# Mutating a nanobody against a Rugamonas Cache domain protein

The target is a Single Cache domain 2-containing protein from Rugamonas.

Target sequence: MATGRRSALRRLMLAAAALAPALPLSAAPATTADNGTAERTLALVRRAVAHLQQVGPQRAFADFSDPRGAFVDGTLYIAVNDAVSGVNLAHGLTPKVVGNSLLELQDSDGVFVIKKLIAVGNSPNHRGWIEYKWPHPLSHQWQRKRAYTERVGGVLVTSGYFP

Starting nanobody, numbered sequentially along the chain: QVQLAESGGGLVQPGGSLRLSCSASGGIYGFWRMGWYRQAPGKQRELVASIWYVESVFTNYADSVKGRFTISRDNVEKRVYLEMNNLKPEDTAVYYCNAPLGHWMYWGQGTQVTVSS

A model of the two together, with the target as the first chain:
């Protein structure tokens, strides 16, 4: 005799694991230039420094180097360099440079941009603004760029905007 | 193992032109920087031109070649070129392309450029 018709679960509550469908992240091309501002640049660097302190360098540098990640905002991105050697440890737009030196890269006026960042990071305040020329990532025109860098431990955390 | 190969050297009269080419085994898209260097007999190797891919394209030139030499990349041919115009006897050298990948610098074997009057 078959017993165990305990289908008392006829009112099975469907587990409403509402997995919100993962919306595809659309990487639509930028339709307008976003040059940034000094205020947004400082805010981005502060957020990057806080993140680095919260999750440690391995995780933070990976997050900074994601071109579609939370640390890229129009033309604003995070770059991290070793404060002594200048070796790039993270780069929000060109992550393939990670592990390499950009010390010999010169702007259109012959300025060694990374050497300038290191000099500011080694100054008494370990932070500050520099200016140099840089191609705008959308127009590819050489424009004045202002970058803010802050030394945190042995690294420089940097972002910049086009005034 | 990555290997870089230069081509396009030769003998040319002053005022002439040459176009050097550099290719990498497996293509050039993994390289964020490529440079052309030259070494004349008895001299140290010197940078001639470099092309950089850091969110955008940068080109840098030695003062002695500005306005005469042009570095470029061709994505269809997957090569980096050095177009050399108005060549002078002092441009005579072995020309090398080079690129970093990771912590290593890769060099080609070199191609001879001779500008003789």

All structures and changes in binding described here are predicted, not measured.

## The CDR1 and CDR2 contacts

The first mutant is Y29D/S56Y. Relative to the incumbent, the best design so far and here the starting nanobody, it makes the predicted interaction with the target much weaker. Y29 in CDR1 only grazes target K96, while S56 in CDR2 rests against target P135. The mutant cannot be placed reliably on the target, and the effects of its mutations cannot be separated.

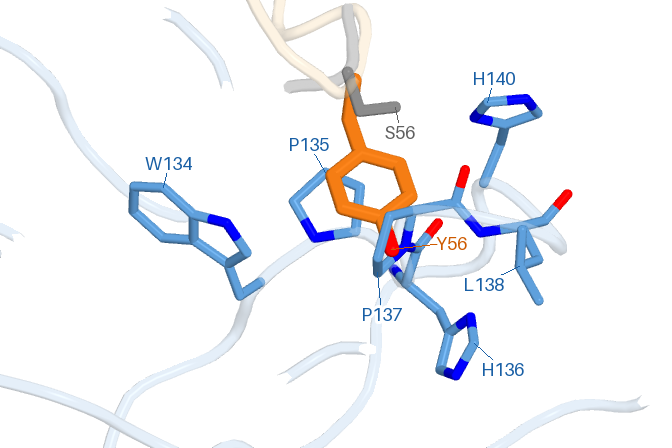
S56Y overlaid on the earlier pose near target P135 and H140, with the old side chain gray, the new one orange and target residues blue. In every panel, a dashed line is a polar contact in that particular model; the text goes by what most predictions agree on, which may be fewer bonds.

For F58P, the takeaway is that predicted binding deteriorates sharply. F58 in CDR2 lies against a hydrophobic patch formed by target L105, W134, P135 and W142. No dependable pose emerges with proline, which probably covers too little of this patch and may also distort the binder's backbone.

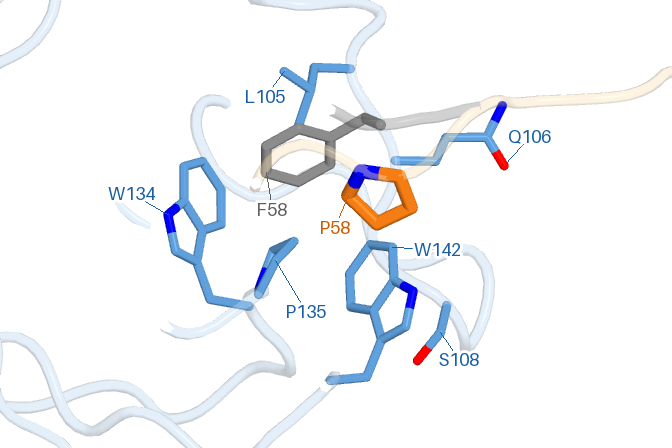
F58P overlaid on the earlier pose beside target L105, W134, P135 and W142.

S56R is likely a major setback. The small serine fits beside target P135, whereas the arginine mutant has no well-defined position on the target. A long, charged side chain may be hard to accommodate at this point in CDR2.

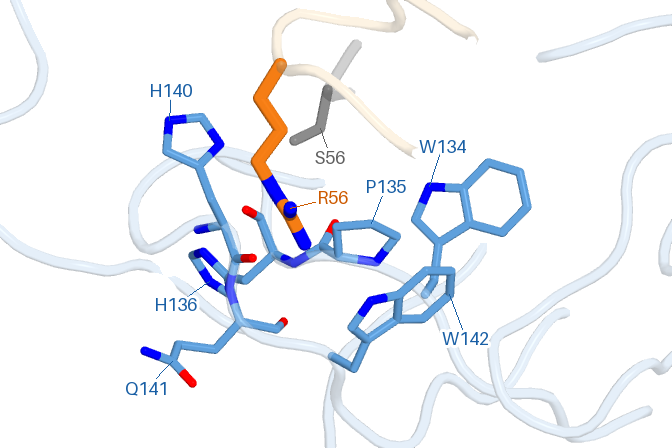
S56R overlaid on the earlier pose near target P135, H140 and W142.

Compared with the incumbent, W32I/F58P weakens the modelled interaction. W32 in CDR1 touches target V97, N100 and L102, so both mutations remove an aromatic ring from the interface. The new contacts are uncertain, but the proline, already harmful alone, could account for the loss.

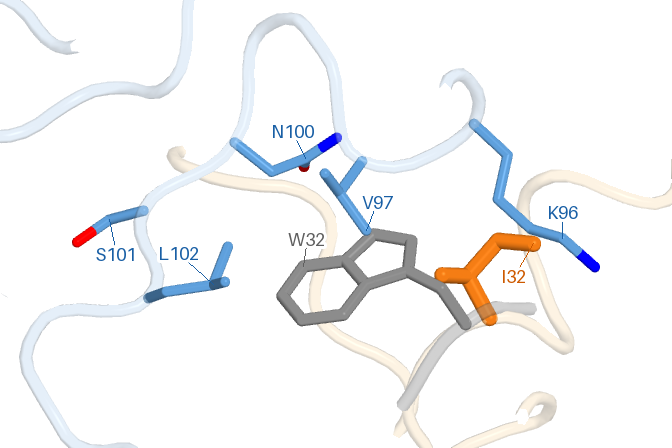
W32I overlaid on the earlier pose beside target V97, N100 and L102.

With S56Y/M105H, expected binding deteriorates. The binder's M105, in CDR3, has no lasting contact with the target, and the mutant yields no trustworthy pose. Suspicion falls on the bulky tyrosine replacing serine beside target P135, although this pair does not isolate it.

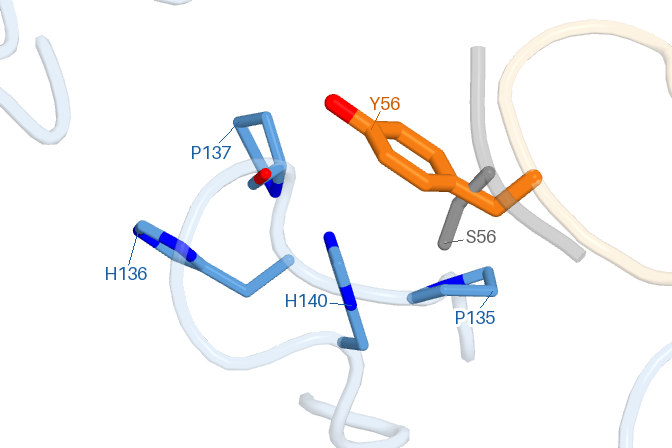
S56Y with target P135, H136, P137 and H140.

W32I alone is likely an improvement, and it becomes the incumbent. Isoleucine keeps the contacts with target V97 and N100 but gives up target L102. In CDR2, meanwhile, E55 takes over from V54 in touching target H91. A compact hydrophobic side chain may let the loops settle more comfortably. The earlier pairing with F58P hides this benefit, which shows how a losing double mutant can contain a useful mutation.

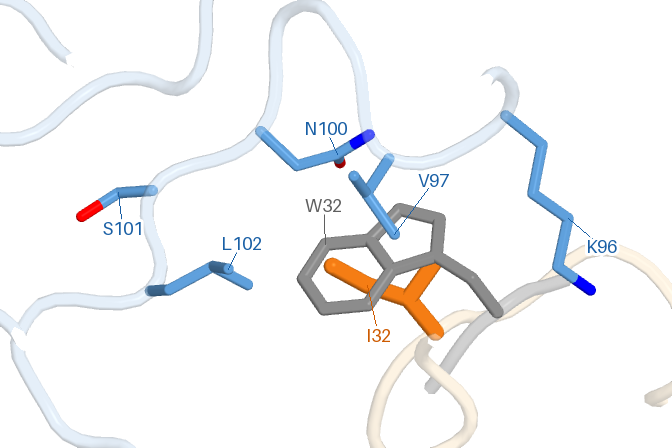
W32I with target K96, V97, N100 and L102.

Relative to the new incumbent, F58P/G102N makes the computed interaction much weaker. The binder's G102, in CDR3, makes no consistent target contact, and no reliable pose is found for the mutant. Losing the F58 ring from the patch around target W134 and W142 is again the simplest explanation.

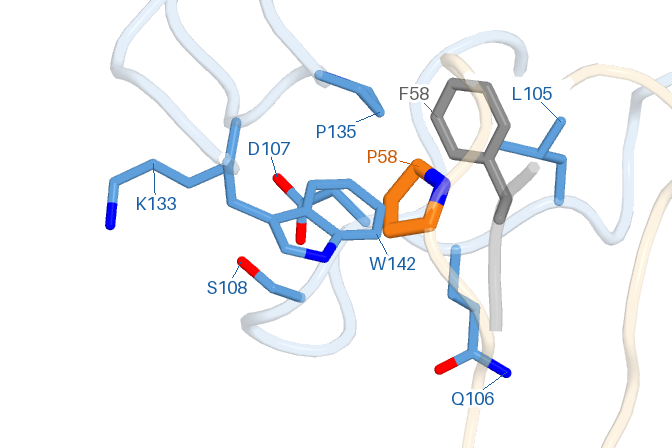
F58P overlaid on the earlier pose near target L105, P135 and W142.

The verdict on I32T/E55H is that predicted binding falls steeply. I32 lies against target V97 and N100. E55 hydrogen-bonds to target Y77 and W134, touches target H91 and L93, and has a backbone hydrogen bond with target T94. Threonine makes the first site more polar and histidine removes the carboxylate from the second. Either could matter, and there is no clear pose to help decide.

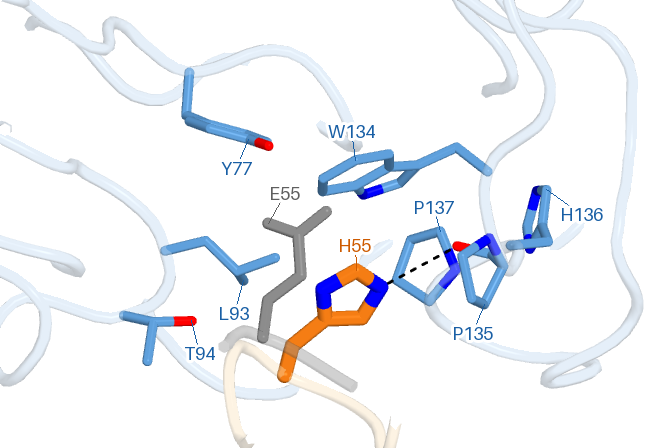
E55H with target Y77, L93, T94 and W134.

T59R is likely a wash, so the incumbent stays. Although position 59 adjoins F58 in CDR2, neither threonine nor arginine engages the target steadily. That may be why so large a change in size and charge is tolerated.

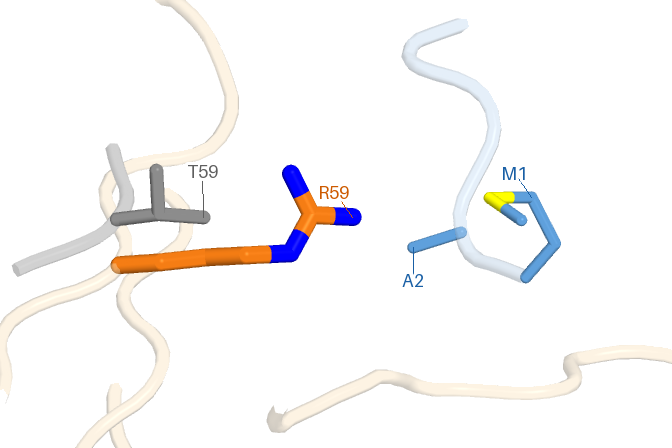
T59R with target M1 and A2.

Against the incumbent, I32R greatly weakens the predicted interaction. The packing of I32 against target V97 and N100 gives way to an uncertain pose. Since both tryptophan and isoleucine are accommodated here, this surface seems to prefer a hydrophobic partner. Arginine would also bring positive charge near target K96.

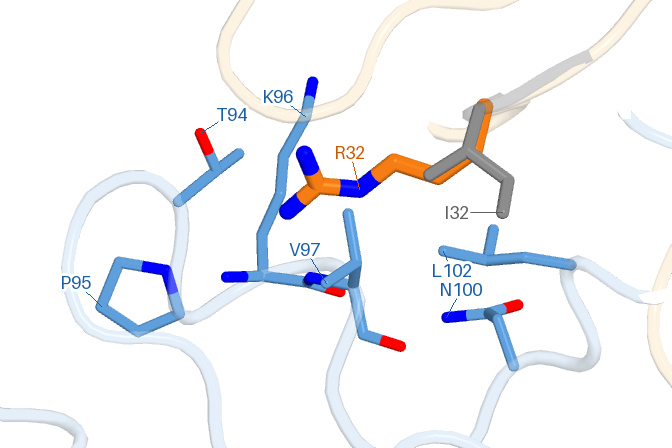
I32R overlaid on the earlier pose near target K96, V97 and N100.

## CDR2 and the surface around target W134

For V54A, modelled binding deteriorates severely. In the incumbent, V54 nestles against target V97 and L102 and forms a backbone hydrogen bond with target T94. Alanine could in principle keep that bond, yet the mutant has no convincing pose. The lost methyl groups probably supply important packing.

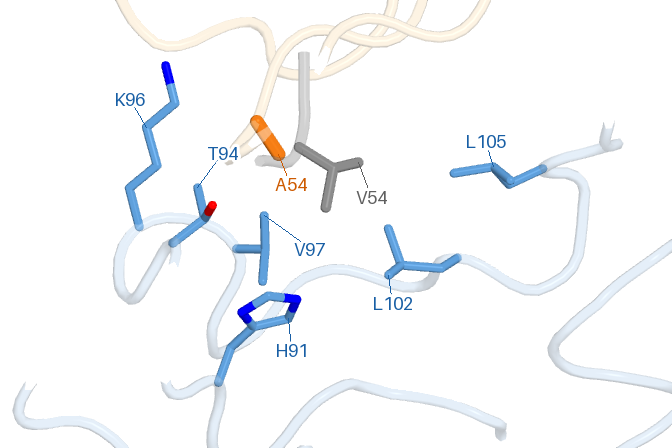
V54A overlaid on the earlier pose near target T94, V97 and L102.

F58I is likely a gain, and it joins W32I in the incumbent. Isoleucine meets the same target residues as phenylalanine, namely L105, W134, P135 and W142, while the binder's E55 loses touch with target H91. These contacts do not explain the gain, though a branched side chain may fit the patch better. Position 58 evidently needs no aromatic ring, so proline's trouble more plausibly lies in its short reach or constrained backbone.

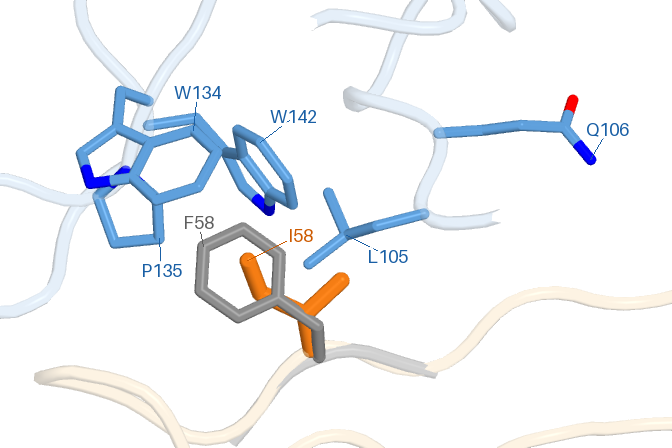
F58I with target L105, W134, P135 and W142, the old binder overlaid on the new pose.

Relative to this incumbent, E55I/S56Y makes the expected interaction much weaker. I55 lies against target Y77, H91, L93 and W134, but the hydrogen bonds from position 55 to target Y77, W134 and T94 are gone. S56, which touches target P135 and now hydrogen-bonds to target H140, gives way to a tyrosine that contacts target P137 and H140 and bonds to the P137 backbone. The new contacts apparently fail to make up for the old.

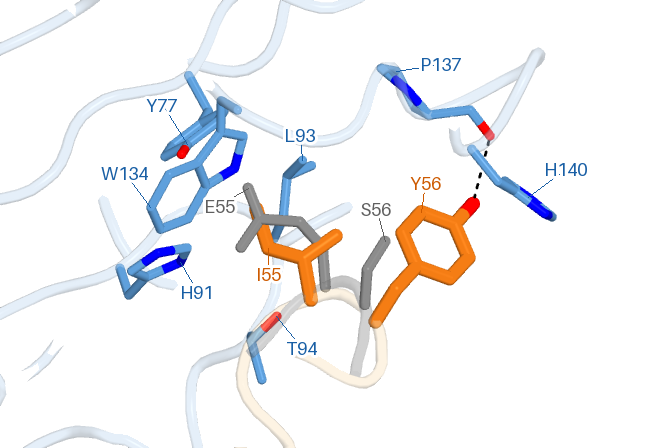
E55I/S56Y with target Y77, L93, W134, P137 and H140.

For S56Y alone, the takeaway is that predicted binding declines. Tyrosine spreads over target P135, P137 and H140, exchanging the hydrogen bond to H140 for one to the P137 backbone. Its neighbour E55 also loses the backbone hydrogen bond with target T94. A larger side chain can thus add contacts and still do harm, perhaps by displacing its own loop.

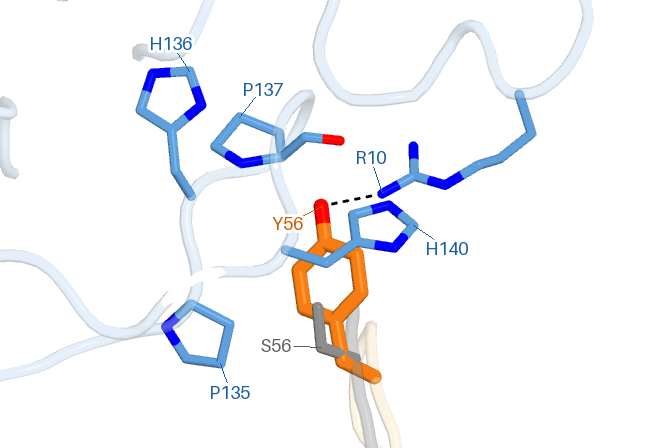
S56Y with target P135, P137 and H140.

E55I/M105H is likely a setback. I55 touches target L93 and P137 but retains none of glutamate's hydrogen bonds, and binder position 105 stays out of steady contact. Elsewhere, V54 gains target V97, and S56 shifts its packing from target P135 to H140. The lost polar bonds may be poorly compensated in this pose, though an indirect effect of M105H remains possible.

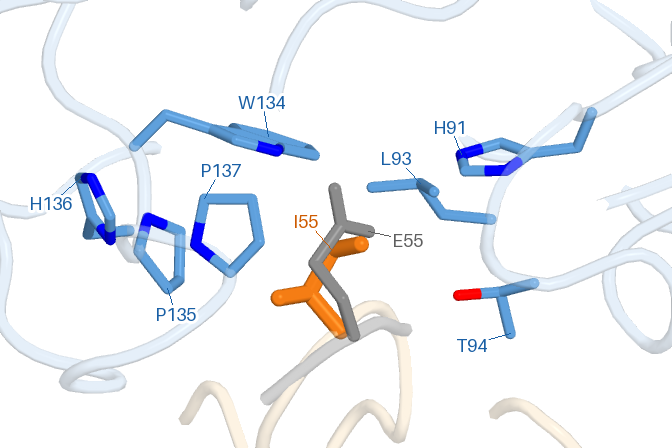
E55I with target L93, T94, W134 and P137.

Compared with the incumbent, V54S/L101Y leaves the computed interaction far weaker. V54 now rests against target W134, whereas the binder's L101, in CDR3, only brushes target N100. The mutant's placement is unresolved. Taken with V54A, the result suggests that position 54 needs nonpolar bulk, although L101Y may contribute.

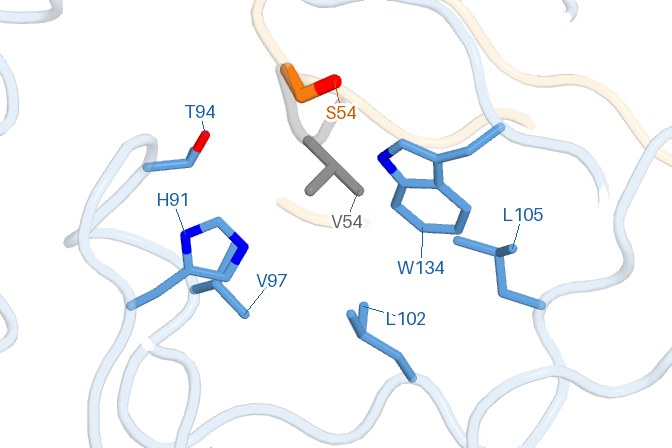
V54S overlaid on the earlier pose near target V97, L102 and W134.

## The loops facing target K96, Y77 and H140

With G30D/E55I, predicted binding improves, and both mutations pass into the incumbent. G30 in CDR1 has no stable target contact, but D30 forms a salt bridge with target K96. I55 gives up the hydrogen bonds to target Y77 and W134, yet lies against target Y77, L93, W134, P135 and P137 and keeps the backbone bond with target T94. Again V54 gains target V97, and S56 moves its packing from target P135 to H140.

Because E55I loses in its other pairings, the salt bridge is an attractive explanation. However, I55 also sits differently here, and neither mutation is tested alone, so the credit belongs to the pair.

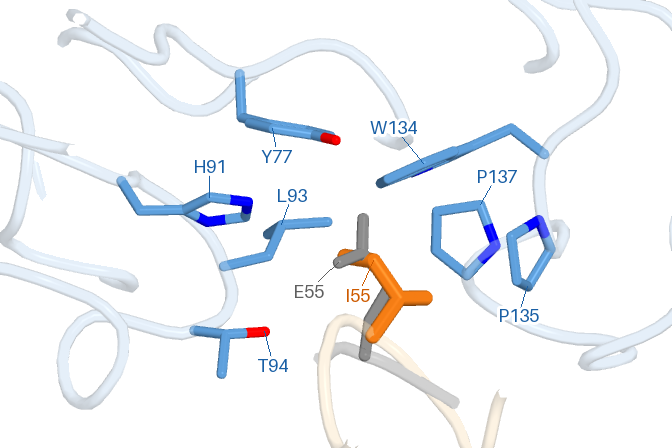
E55I with target Y77, L93, T94, W134, P135 and P137.

S56Y/H103G is likely a large setback. Tyrosine touches target H140 just as serine does, and binder position 103, in CDR3, has no persistent contact before or after. The contacts leave the loss unexplained. Crowding at position 56 or a looser CDR3 with glycine could each play a part.

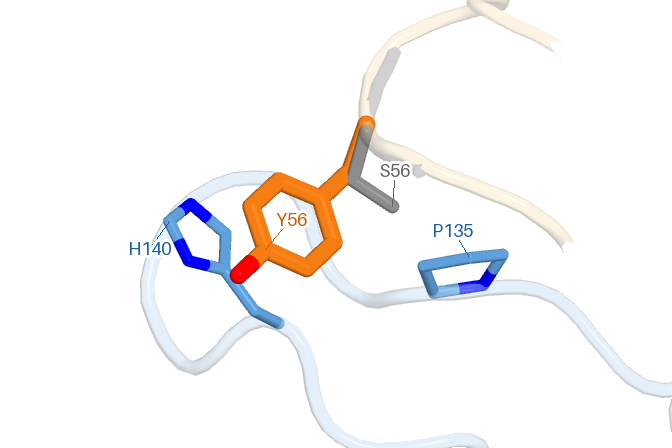
S56Y with target P135 and H140.

## The whole interface

The best design carries G30D/W32I/E55I/F58I. It is predicted to bind far better than the starting nanobody, with moderate confidence in the modelled interface.

Final sequence: QVQLAESGGGLVQPGGSLRLSCSASGGIYDFIRMGWYRQAPGKQRELVASIWYVISVITNYADSVKGRFTISRDNVEKRVYLEMNNLKPEDTAVYYCNAPLGHWMYWGQGTQVTVSS

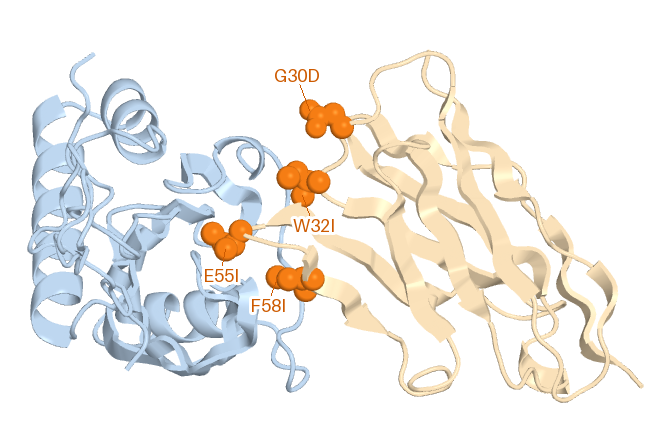
The final complex, with the target pale blue, the binder pale orange and the side chains changed by G30D/W32I/E55I/F58I as orange spheres.

The predictions favor a largely hydrophobic CDR2. W52, never mutated here, lies against target L102, E104 and L105, while V54 meets target V97, L102 and W134. I55 covers the surface around target Y77 and L93, and I58 rests on target L105, P135 and W142. Polar links complete the arrangement: the backbone hydrogen bond between I55 and target T94, and a bond from framework N60 to the backbone of target Q106.

In CDR1, they favor a compact hydrophobic I32 against target K96, V97 and N100, and an acidic D30 opposite target K96, with D30 and I55 supported only as a pair. Position 56, beside target H140, fares best as the small serine. The predictions argue against tyrosine or arginine at 56, proline at 58, arginine at 32, and shrinking the valine at 54.